Interviewer: The target is an acylphosphatase from Fusobacterium, with the sequence MTTFHYIISGKVQGVGYRFYVGFRLEKLGVKGLVRNLENGDVELFMQGDEEQVFIGEKYIKMGTPWSKVQNIEKEMVEMKEFSKFNIEY

The starting binder is a nanobody, numbered sequentially along its chain: QVQLQESGGGLVQPGGSLRLSCAASGFPASTYAIGWFRQAPGKEREFVAASVAFLGITNYADSVKGRFTISTDNAKNTVYLQMNSLNSGDTAVYYCAAGVPDSYALSDESQYEYWGQGTQVTVSS

Co-folded model of the target and the binder:
């Protein structure tokens, strides 16, 4: 089980991003969290197997009908296991 | 722009059924949170049902669970509320509402930016 850290930039706050993406990631069975940052970006951690991460990254890129994802920074990180996928407000 | 129009209201006997329609224009209804709310005379408007069809989410108020079913026809851009086993407590003006889904709180009216004009449902003997 691998953890990835993402910083998502663009029109990604106030457009349903955390809920839409977070719900789909939760249904996929990955663990982690998603939250808004003060600078207007979205921060996301995803823990899952290779297939889950592959599919989950498609959801991260897709966003919502109201969002515009312009850039995604991705990094593999070491973190303790999350118990579920959390959407933080 | 974003518009919602309810239809299908009317007079029905107790135990009867009715299907309300919420025709959406200006947006794909399946991507929004679409909620049904109702308001009886002298009472506060209350949550009935909601869906986010694209995400496969449905939610029902306890008072209607098992009797009402929300569904979406993407080709017609229309959301339906099938109401079965109606009783006098279901008499109200029913409103369709839409909003960008921001949280699991689909029963919260503040999540919905756009509202229809309402359609009257009357359950009487």
């Amino acid at each position: 089980m691998t953890t990835f850290h993402y910083i998502i930039s663009g029109k990604v706050q106030g457009v349903g991003y955390r809920f839409y993406v977070g719900f789909r990631l939760e249904k996929l069975g990955v663990k982690g969290l998603v939250r808004n940052l003060e600078n207007g970006d979205v921060e996301l951690f995803m823990q899952g197997d290779e297939e889950q991460v592959f599919i989950g990254e498609k959801y991260i890129k897709m966003g919502t009908p109201w969002s515009k994802v312009q850039n995604i920074e991705k990094e593999m990180v070491e973190m303790k296991e999350f118990s579920k996928f959390n959407i933080e407000y | 722009q974003v518009q919602l129009q309810e239809s299908g209201g009317g007079l029905v006997q107790p135990g009867g059924s009715l299907r309300l329609s919420c025709a959406a224009s200006g947006f794909p209804a399946s991507t929004y949170a679409i909620g049904w709310f109702r308001q009886a005379p002298g009472k506060e408007r209350e949550f009935v049902a909601a869906s986010v069809a694209f995400l496969g989410i449905t939610n029902y108020a306890d008072s209607v669970k098992g009797r009402f079913t929300i569904s979406t026809d993407n080709a017609k851009n229309t959301v339906y509320l099938q109401m079965n086993s109606l009783n006098s407590g279901d008499t109200a003006v029913y409103y369709c509402a839409a909003g960008v889904p921001d949280s699991y709180a689909l029963s919260d009216e503040s999540q919905y930016e756009y509202w229809g004009q309402g359609t009257q449902v009357t359950v009487s003997s």

Designer: Every structure and every verdict on binding here is a computed prediction, not a measurement.

Interviewer: What happens with I57T, in the binder's CDR2?

Designer: Predicted binding is sharply reduced. I57 packs against the target's F19 and F23, two aromatic residues on a helix, and with threonine the model finds no reliable pose. A shorter, polar side chain probably covers those rings poorly. The starting design remains the baseline.

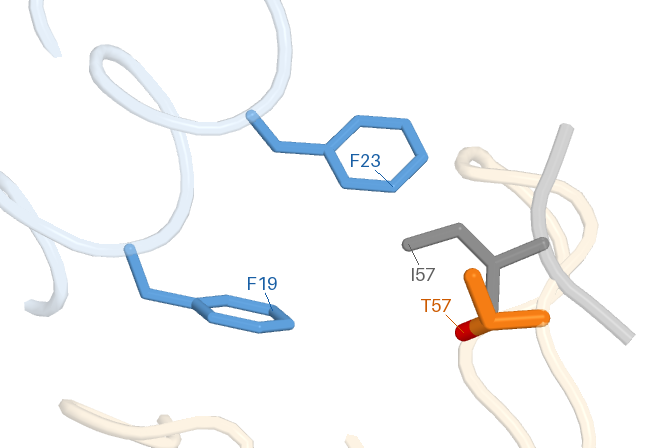
I57T beside target F19 and F23, with the old side chain gray, the new one orange and target residues blue. Dashes in these pictures mark polar contacts in a single prediction; a bond that most other predictions lack is treated as absent in the text.

Interviewer: And V52T, in the same loop?

Designer: A large predicted loss. V52 only grazes the target's Y20, yet the mutant has no dependable placement. Threonine is nearly valine's shape, so the new hydroxyl may be unwelcome here, though so faint a contact explains little.

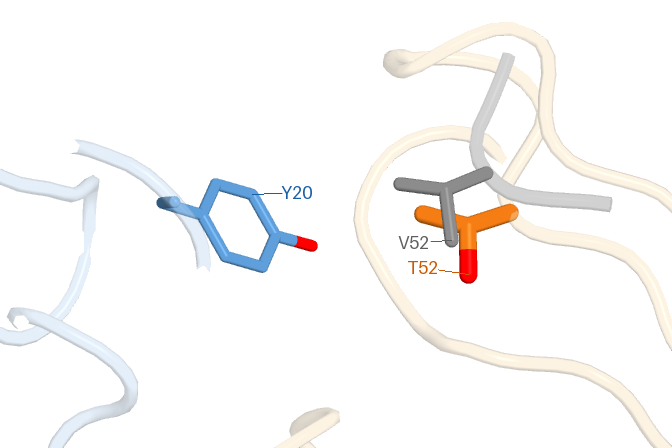
V52T near target Y20.

Interviewer: What about V52F?

Designer: The modelled interface deteriorates badly, again with no trustworthy pose. Phenylalanine keeps the position nonpolar but adds considerable bulk. Taken with threonine, that suggests the site needs something both small and hydrophobic.

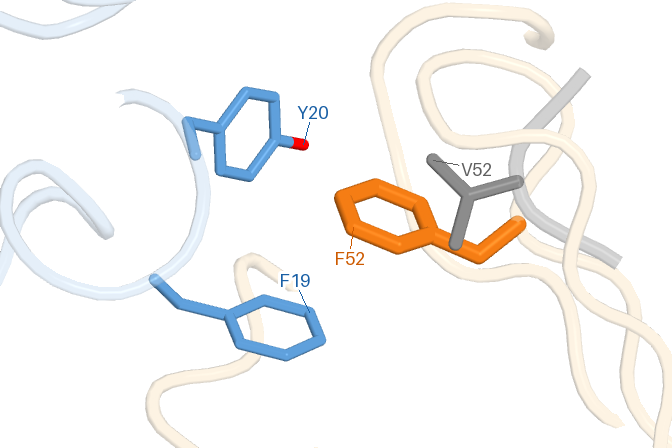
V52F with target F19 and Y20.

Interviewer: How does S103Y, in CDR3, fare?

Designer: It is far less likely to bind, by the model. Tyrosine rests on the target's Y89, as serine does. Binder V52 gains packing on target F19 and Y20, and binder Y104 a backbone hydrogen bond to Y89. However, binder T31 loses target P65, and binder P101 loses target W66. The substitution seems to shift the binder away from that target loop.

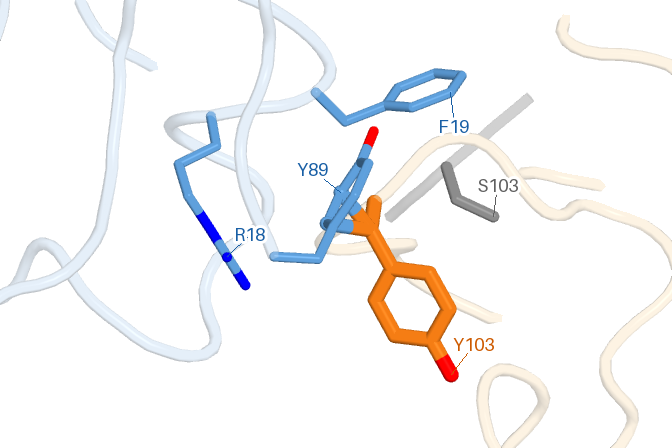
S103Y among target R18, F19 and Y89.

Interviewer: What does Y32W do in CDR1?

Designer: It brings a steep predicted loss. Y32 both packs on the target's W66 and hydrogen-bonds to it, whereas the mutant yields no credible pose. Tryptophan is still aromatic, but it is wider and lacks the hydroxyl, so it probably cannot reproduce that pairing.

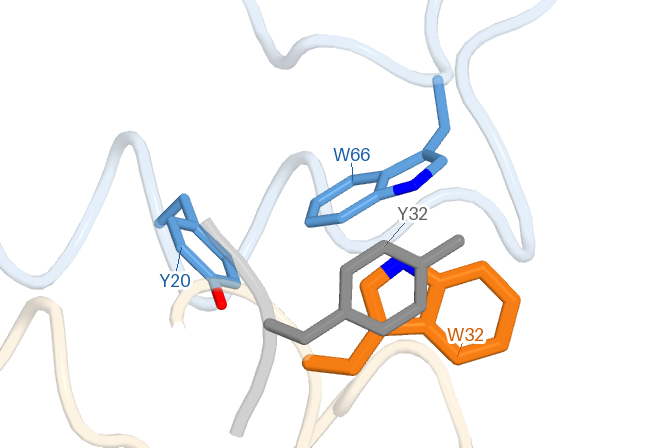
Y32W with target Y20 and W66.

Interviewer: What about L55D/V100A/S103Y together?

Designer: Predicted binding is greatly reduced, and the pose is uncertain. In the baseline, binder L55 lies against target F19, Y20, F23 and R24, while binder V100 touches target V15 and W66. Aspartate would put a charge among aromatic rings, and alanine would offer less packing surface. But S103Y is already damaging alone, so neither of the others can be judged.

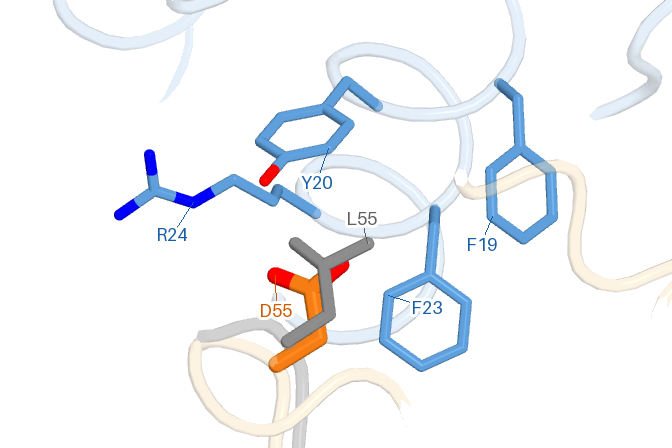
L55D laid onto the earlier design's pose, with target F19, Y20, F23 and R24.

Interviewer: And S103A?

Designer: Predicted binding is reduced, though less than with tyrosine. Alanine keeps serine's contact with the target's Y89, so the contacts don't explain the drop. Since smaller and larger residues both lose, serine's compact, polar side chain may suit the loop itself.

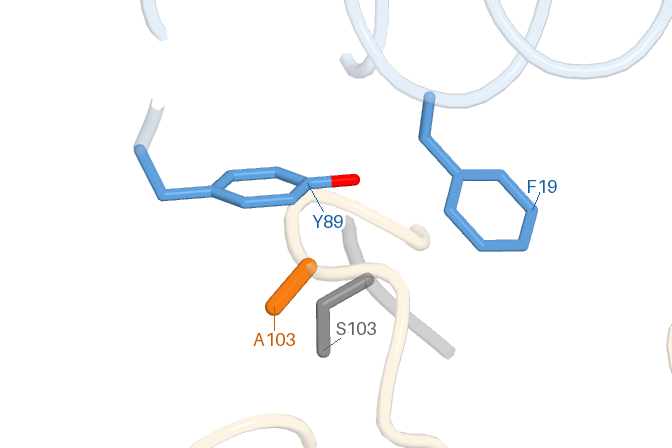
S103A near target F19 and Y89.

Interviewer: How about F54V, in CDR2?

Designer: The modelled interface improves. F54 packs on the target's Y20 and R24, while valine keeps only Y20. The ring's extra reach is evidently dispensable, and a compact side chain may let the loop settle more comfortably against the helix, although the contacts don't show that directly. This mutant becomes the baseline.

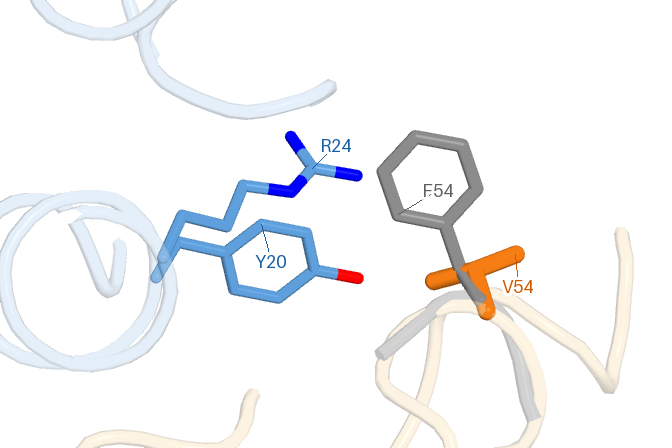
F54V with target Y20 and R24.

Interviewer: What comes of V100I/Y104P/A105L, all in CDR3?

Designer: A predicted gain. In this baseline V100 touches only the target's W66, and the longer isoleucine reaches target V15 too. Binder Y104 gives up its packing on target F19 and F23 and its hydrogen bond to E26, with proline sitting on target Y89 instead. Neither residue at 105 makes a lasting contact.

Elsewhere, binder D102 now meets target G14 and G16, binder V52 meets target F19, and binder S103 loses its packing on Y89. Proline restricts the backbone and might favor this new loop arrangement, but the changes arrive together and none can claim the credit. All three enter the baseline.

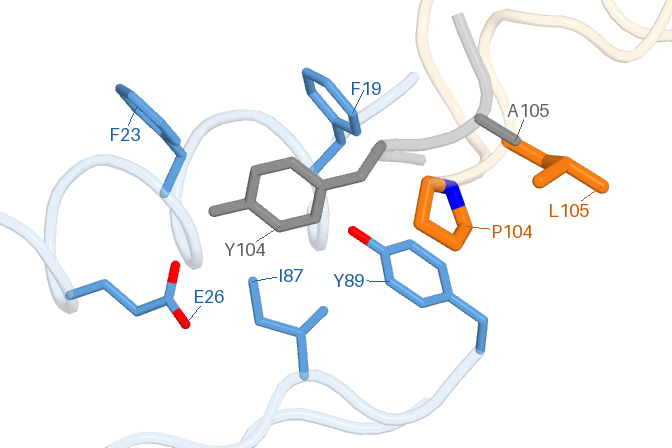
Y104P and A105L with target F19, F23, E26, I87 and Y89.

Interviewer: And I57Y/I100E/S103I?

Designer: This mutant is much less likely to bind, by the model, and has no convincing pose. Tyrosine enlarges the residue lying on target F19 and F23, glutamate brings charge to the nonpolar contact with target V15 and W66, and isoleucine replaces a serine that only brushes target F19 and Y89. Any of these could be responsible.

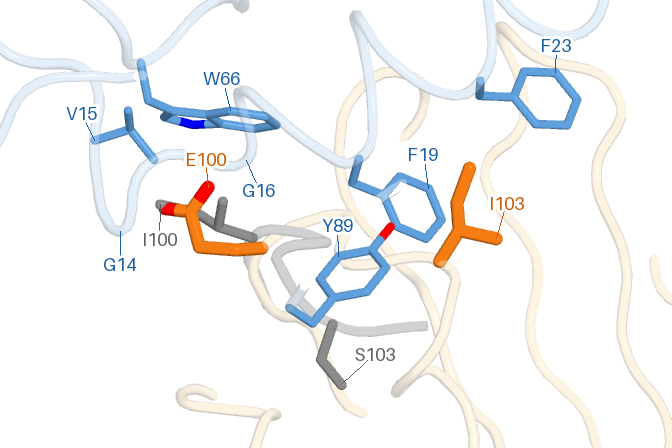
I100E and S103I laid onto the earlier design's pose, with target residues including V15, F19, W66 and Y89.

Interviewer: What about T31N/Y32W/I57V?

Designer: Predicted binding is reduced. N31 keeps threonine's backbone hydrogen bond to target Y20 and its packing on target P65 and W66, and V57 still covers target F19 and F23. W32 packs on W66 but lacks tyrosine's hydrogen bond. Target F19 also trades its contact with binder V52 for one with P104. The missing bond is a plausible cause, given Y32W alone, but it isn't isolated here, and this time a pose survives.

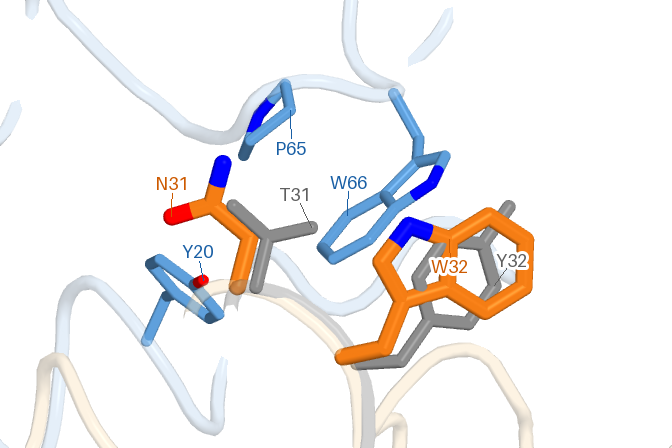
T31N and Y32W with target Y20, P65 and W66.

Interviewer: What does L106G do in CDR3?

Designer: Predicted binding is improved. L106 packs on the target's F19, and glycine makes no steady contact, but binder L105 takes over at F19. Binder V52 adds packing on target Y20, and binder D102 forms a salt bridge with target R18. Removing the side chain and freeing the backbone probably lets the neighbors find better positions. The change joins the baseline.

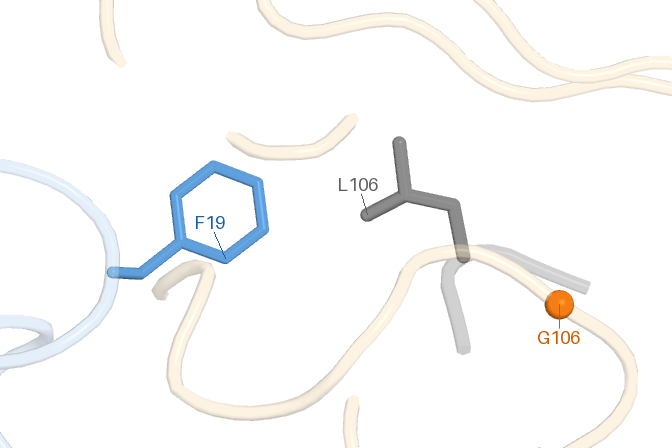
L106G near target F19.

Interviewer: And going back to valine with I100V?

Designer: Predicted binding is essentially unchanged. Both residues pack on the target's V15 and W66, so either branched hydrophobic side chain appears sufficient. It also suggests that isoleucine contributes little to the earlier triple mutant's gain. The baseline keeps I100.

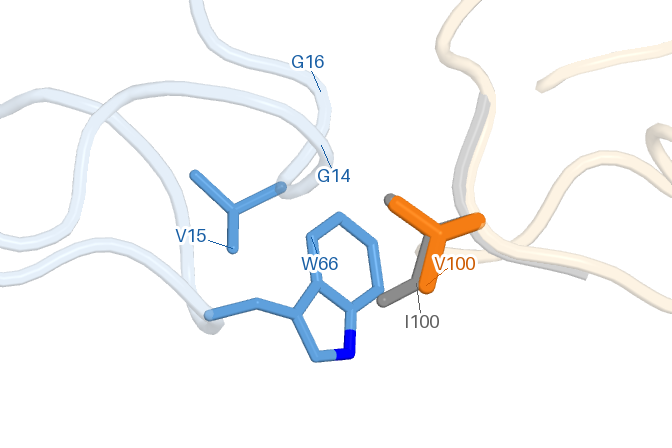
I100V with target G14, V15, G16 and W66.

Interviewer: How does S103F fare?

Designer: The modelled interface deteriorates severely. Serine just skims the target's F19 and Y89, whereas phenylalanine packs on F19 and I87. Meanwhile binder T31 loses target W66, V52 loses target Y20, and D102 loses target G14. As with tyrosine, making room for a ring here seems to disturb contacts across the site.

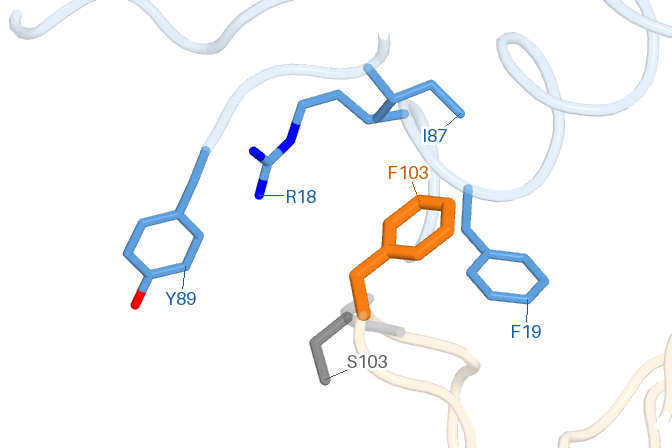
S103F among target R18, F19, I87 and Y89.

Interviewer: What about V52D/V54L/L55Y, in CDR2?

Designer: A heavy predicted loss, with no reliable pose. All three original residues pack on the target's Y20; V52 and L55 also touch target F19, and L55 reaches target R24. Aspartate would bury a charge at a position that already tolerates threonine poorly, and the other changes add bulk. Their separate effects are unknown.

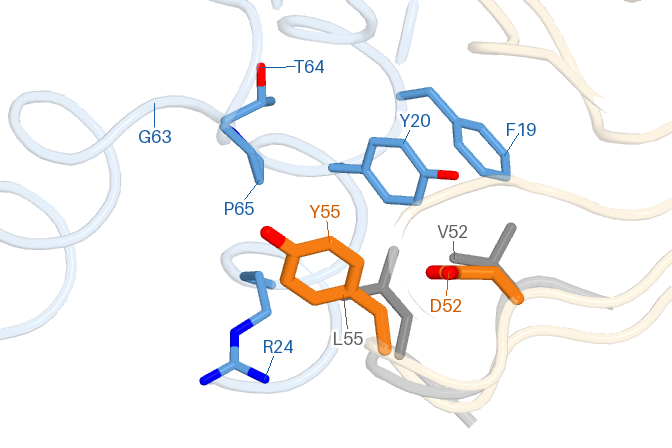
L55Y and V52D with target residues including F19, Y20, R24 and P65.

Interviewer: And P101G, in CDR3?

Designer: Predicted binding falls a long way, and the model cannot place the binder with confidence. P101 nestles against three target aromatics, F19, Y20 and W66. Glycine removes both the ring that packs there and its restraint on the backbone, and both probably matter.

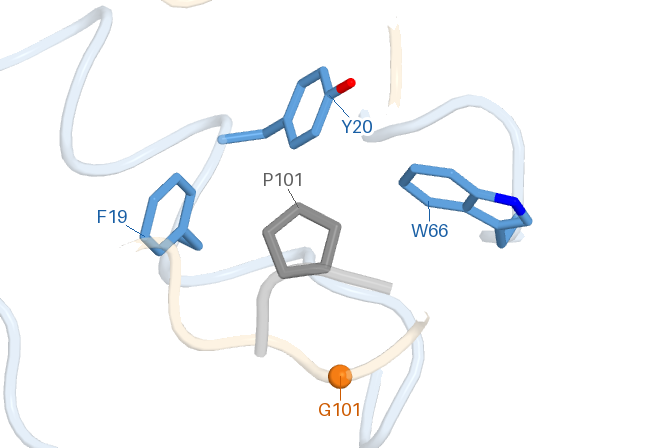
P101G laid onto the earlier design's pose, with target F19, Y20 and W66.

Interviewer: What happens with P104F?

Designer: It is far less likely to bind, by the model. Proline packs on the target's Y89, while phenylalanine finds no stable partner. Binder S103 picks up Y89, but binder D102 loses its packing on target G14 and G16 and its hydrogen bond to the G16 backbone. This supports the idea that proline shapes the loop to present D102.

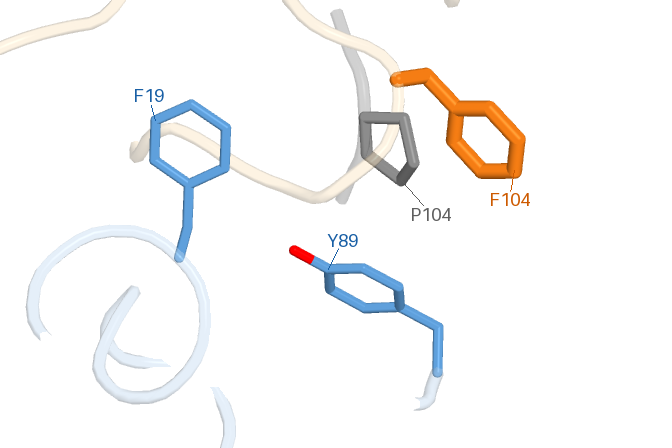
P104F with target F19 and Y89.

Interviewer: How about V52F/P101W/S103F?

Designer: The predicted loss is large, and no dependable pose emerges. Three small binder residues around the target's F19 become bulky aromatics, which probably crowd the surface. V52F and S103F are each harmful alone, so this says little about tryptophan at 101.

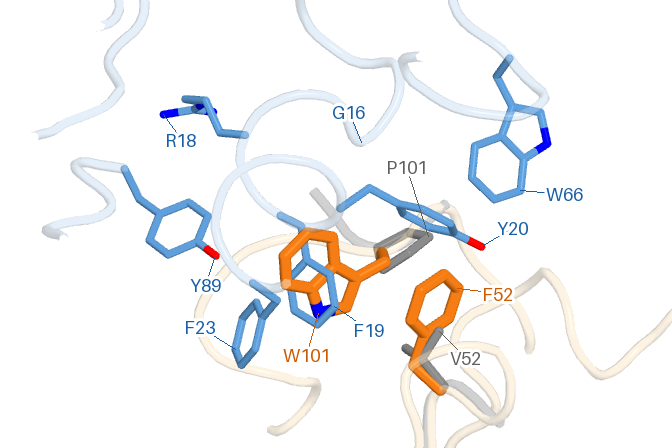
P101W and V52F laid onto the earlier design's pose, with target residues including F19, Y20, F23 and W66.

Interviewer: And P101D?

Designer: Predicted binding is strongly reduced, again without a credible pose. Aspartate puts a negative charge where proline packs on the target's F19, Y20 and W66. Like glycine, it lacks the rigid nonpolar ring, which looks like the feature this spot needs.

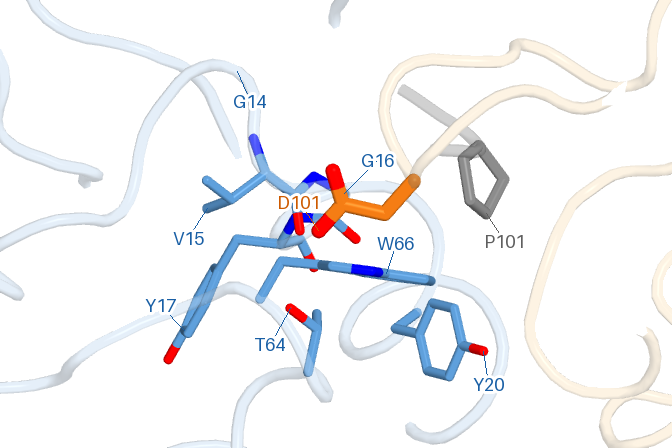
P101D laid onto the earlier design's pose, with target residues including V15, Y17, Y20 and W66.

Interviewer: Which design comes out best overall?

Designer: The one carrying F54V/V100I/Y104P/A105L/L106G. It has a confidently modelled interface and a large predicted gain over the start. Its sequence is QVQLQESGGGLVQPGGSLRLSCAASGFPASTYAIGWFRQAPGKEREFVAASVAVLGITNYADSVKGRFTISTDNAKNTVYLQMNSLNSGDTAVYYCAAGIPDSPLGSDESQYEYWGQGTQVTVSS

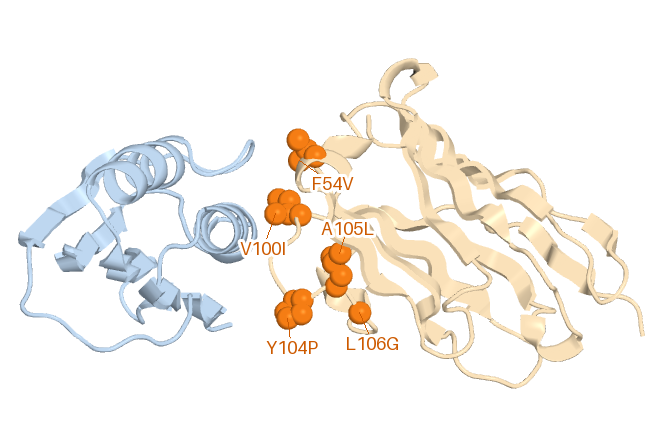
The final complex, with the target pale blue, the binder pale orange and the side chains that differ from the start as orange spheres.

Interviewer: So what does this target want from a binder?

Designer: The predictions favor compact, nonpolar side chains against its aromatic patch of F19, Y20, F23 and W66. On the binder, that means valine at 52 and 54, leucine at 55, isoleucine at 57, valine or isoleucine at 100 and proline at 101, though L55 is never changed alone. In CDR1, they favor Y32 for its hydrogen bond to target W66, alongside T31, whose backbone bonds to target Y20.

In CDR3, loop shape appears to matter as much as contact. The favored arrangement has serine at 103, proline at 104 and glycine at 106, with L105 on target F19 and D102 engaging target R18 and the G16 backbone.

The predictions argue against polar residues at binder positions 52 and 57, losing the proline at 101, tryptophan at 32, and aromatic rings at 52, at 103 or, in the reshaped loop, at 104. Against this target, a smaller residue that lets its neighbors fit can be worth more in the model than a larger one making contacts of its own.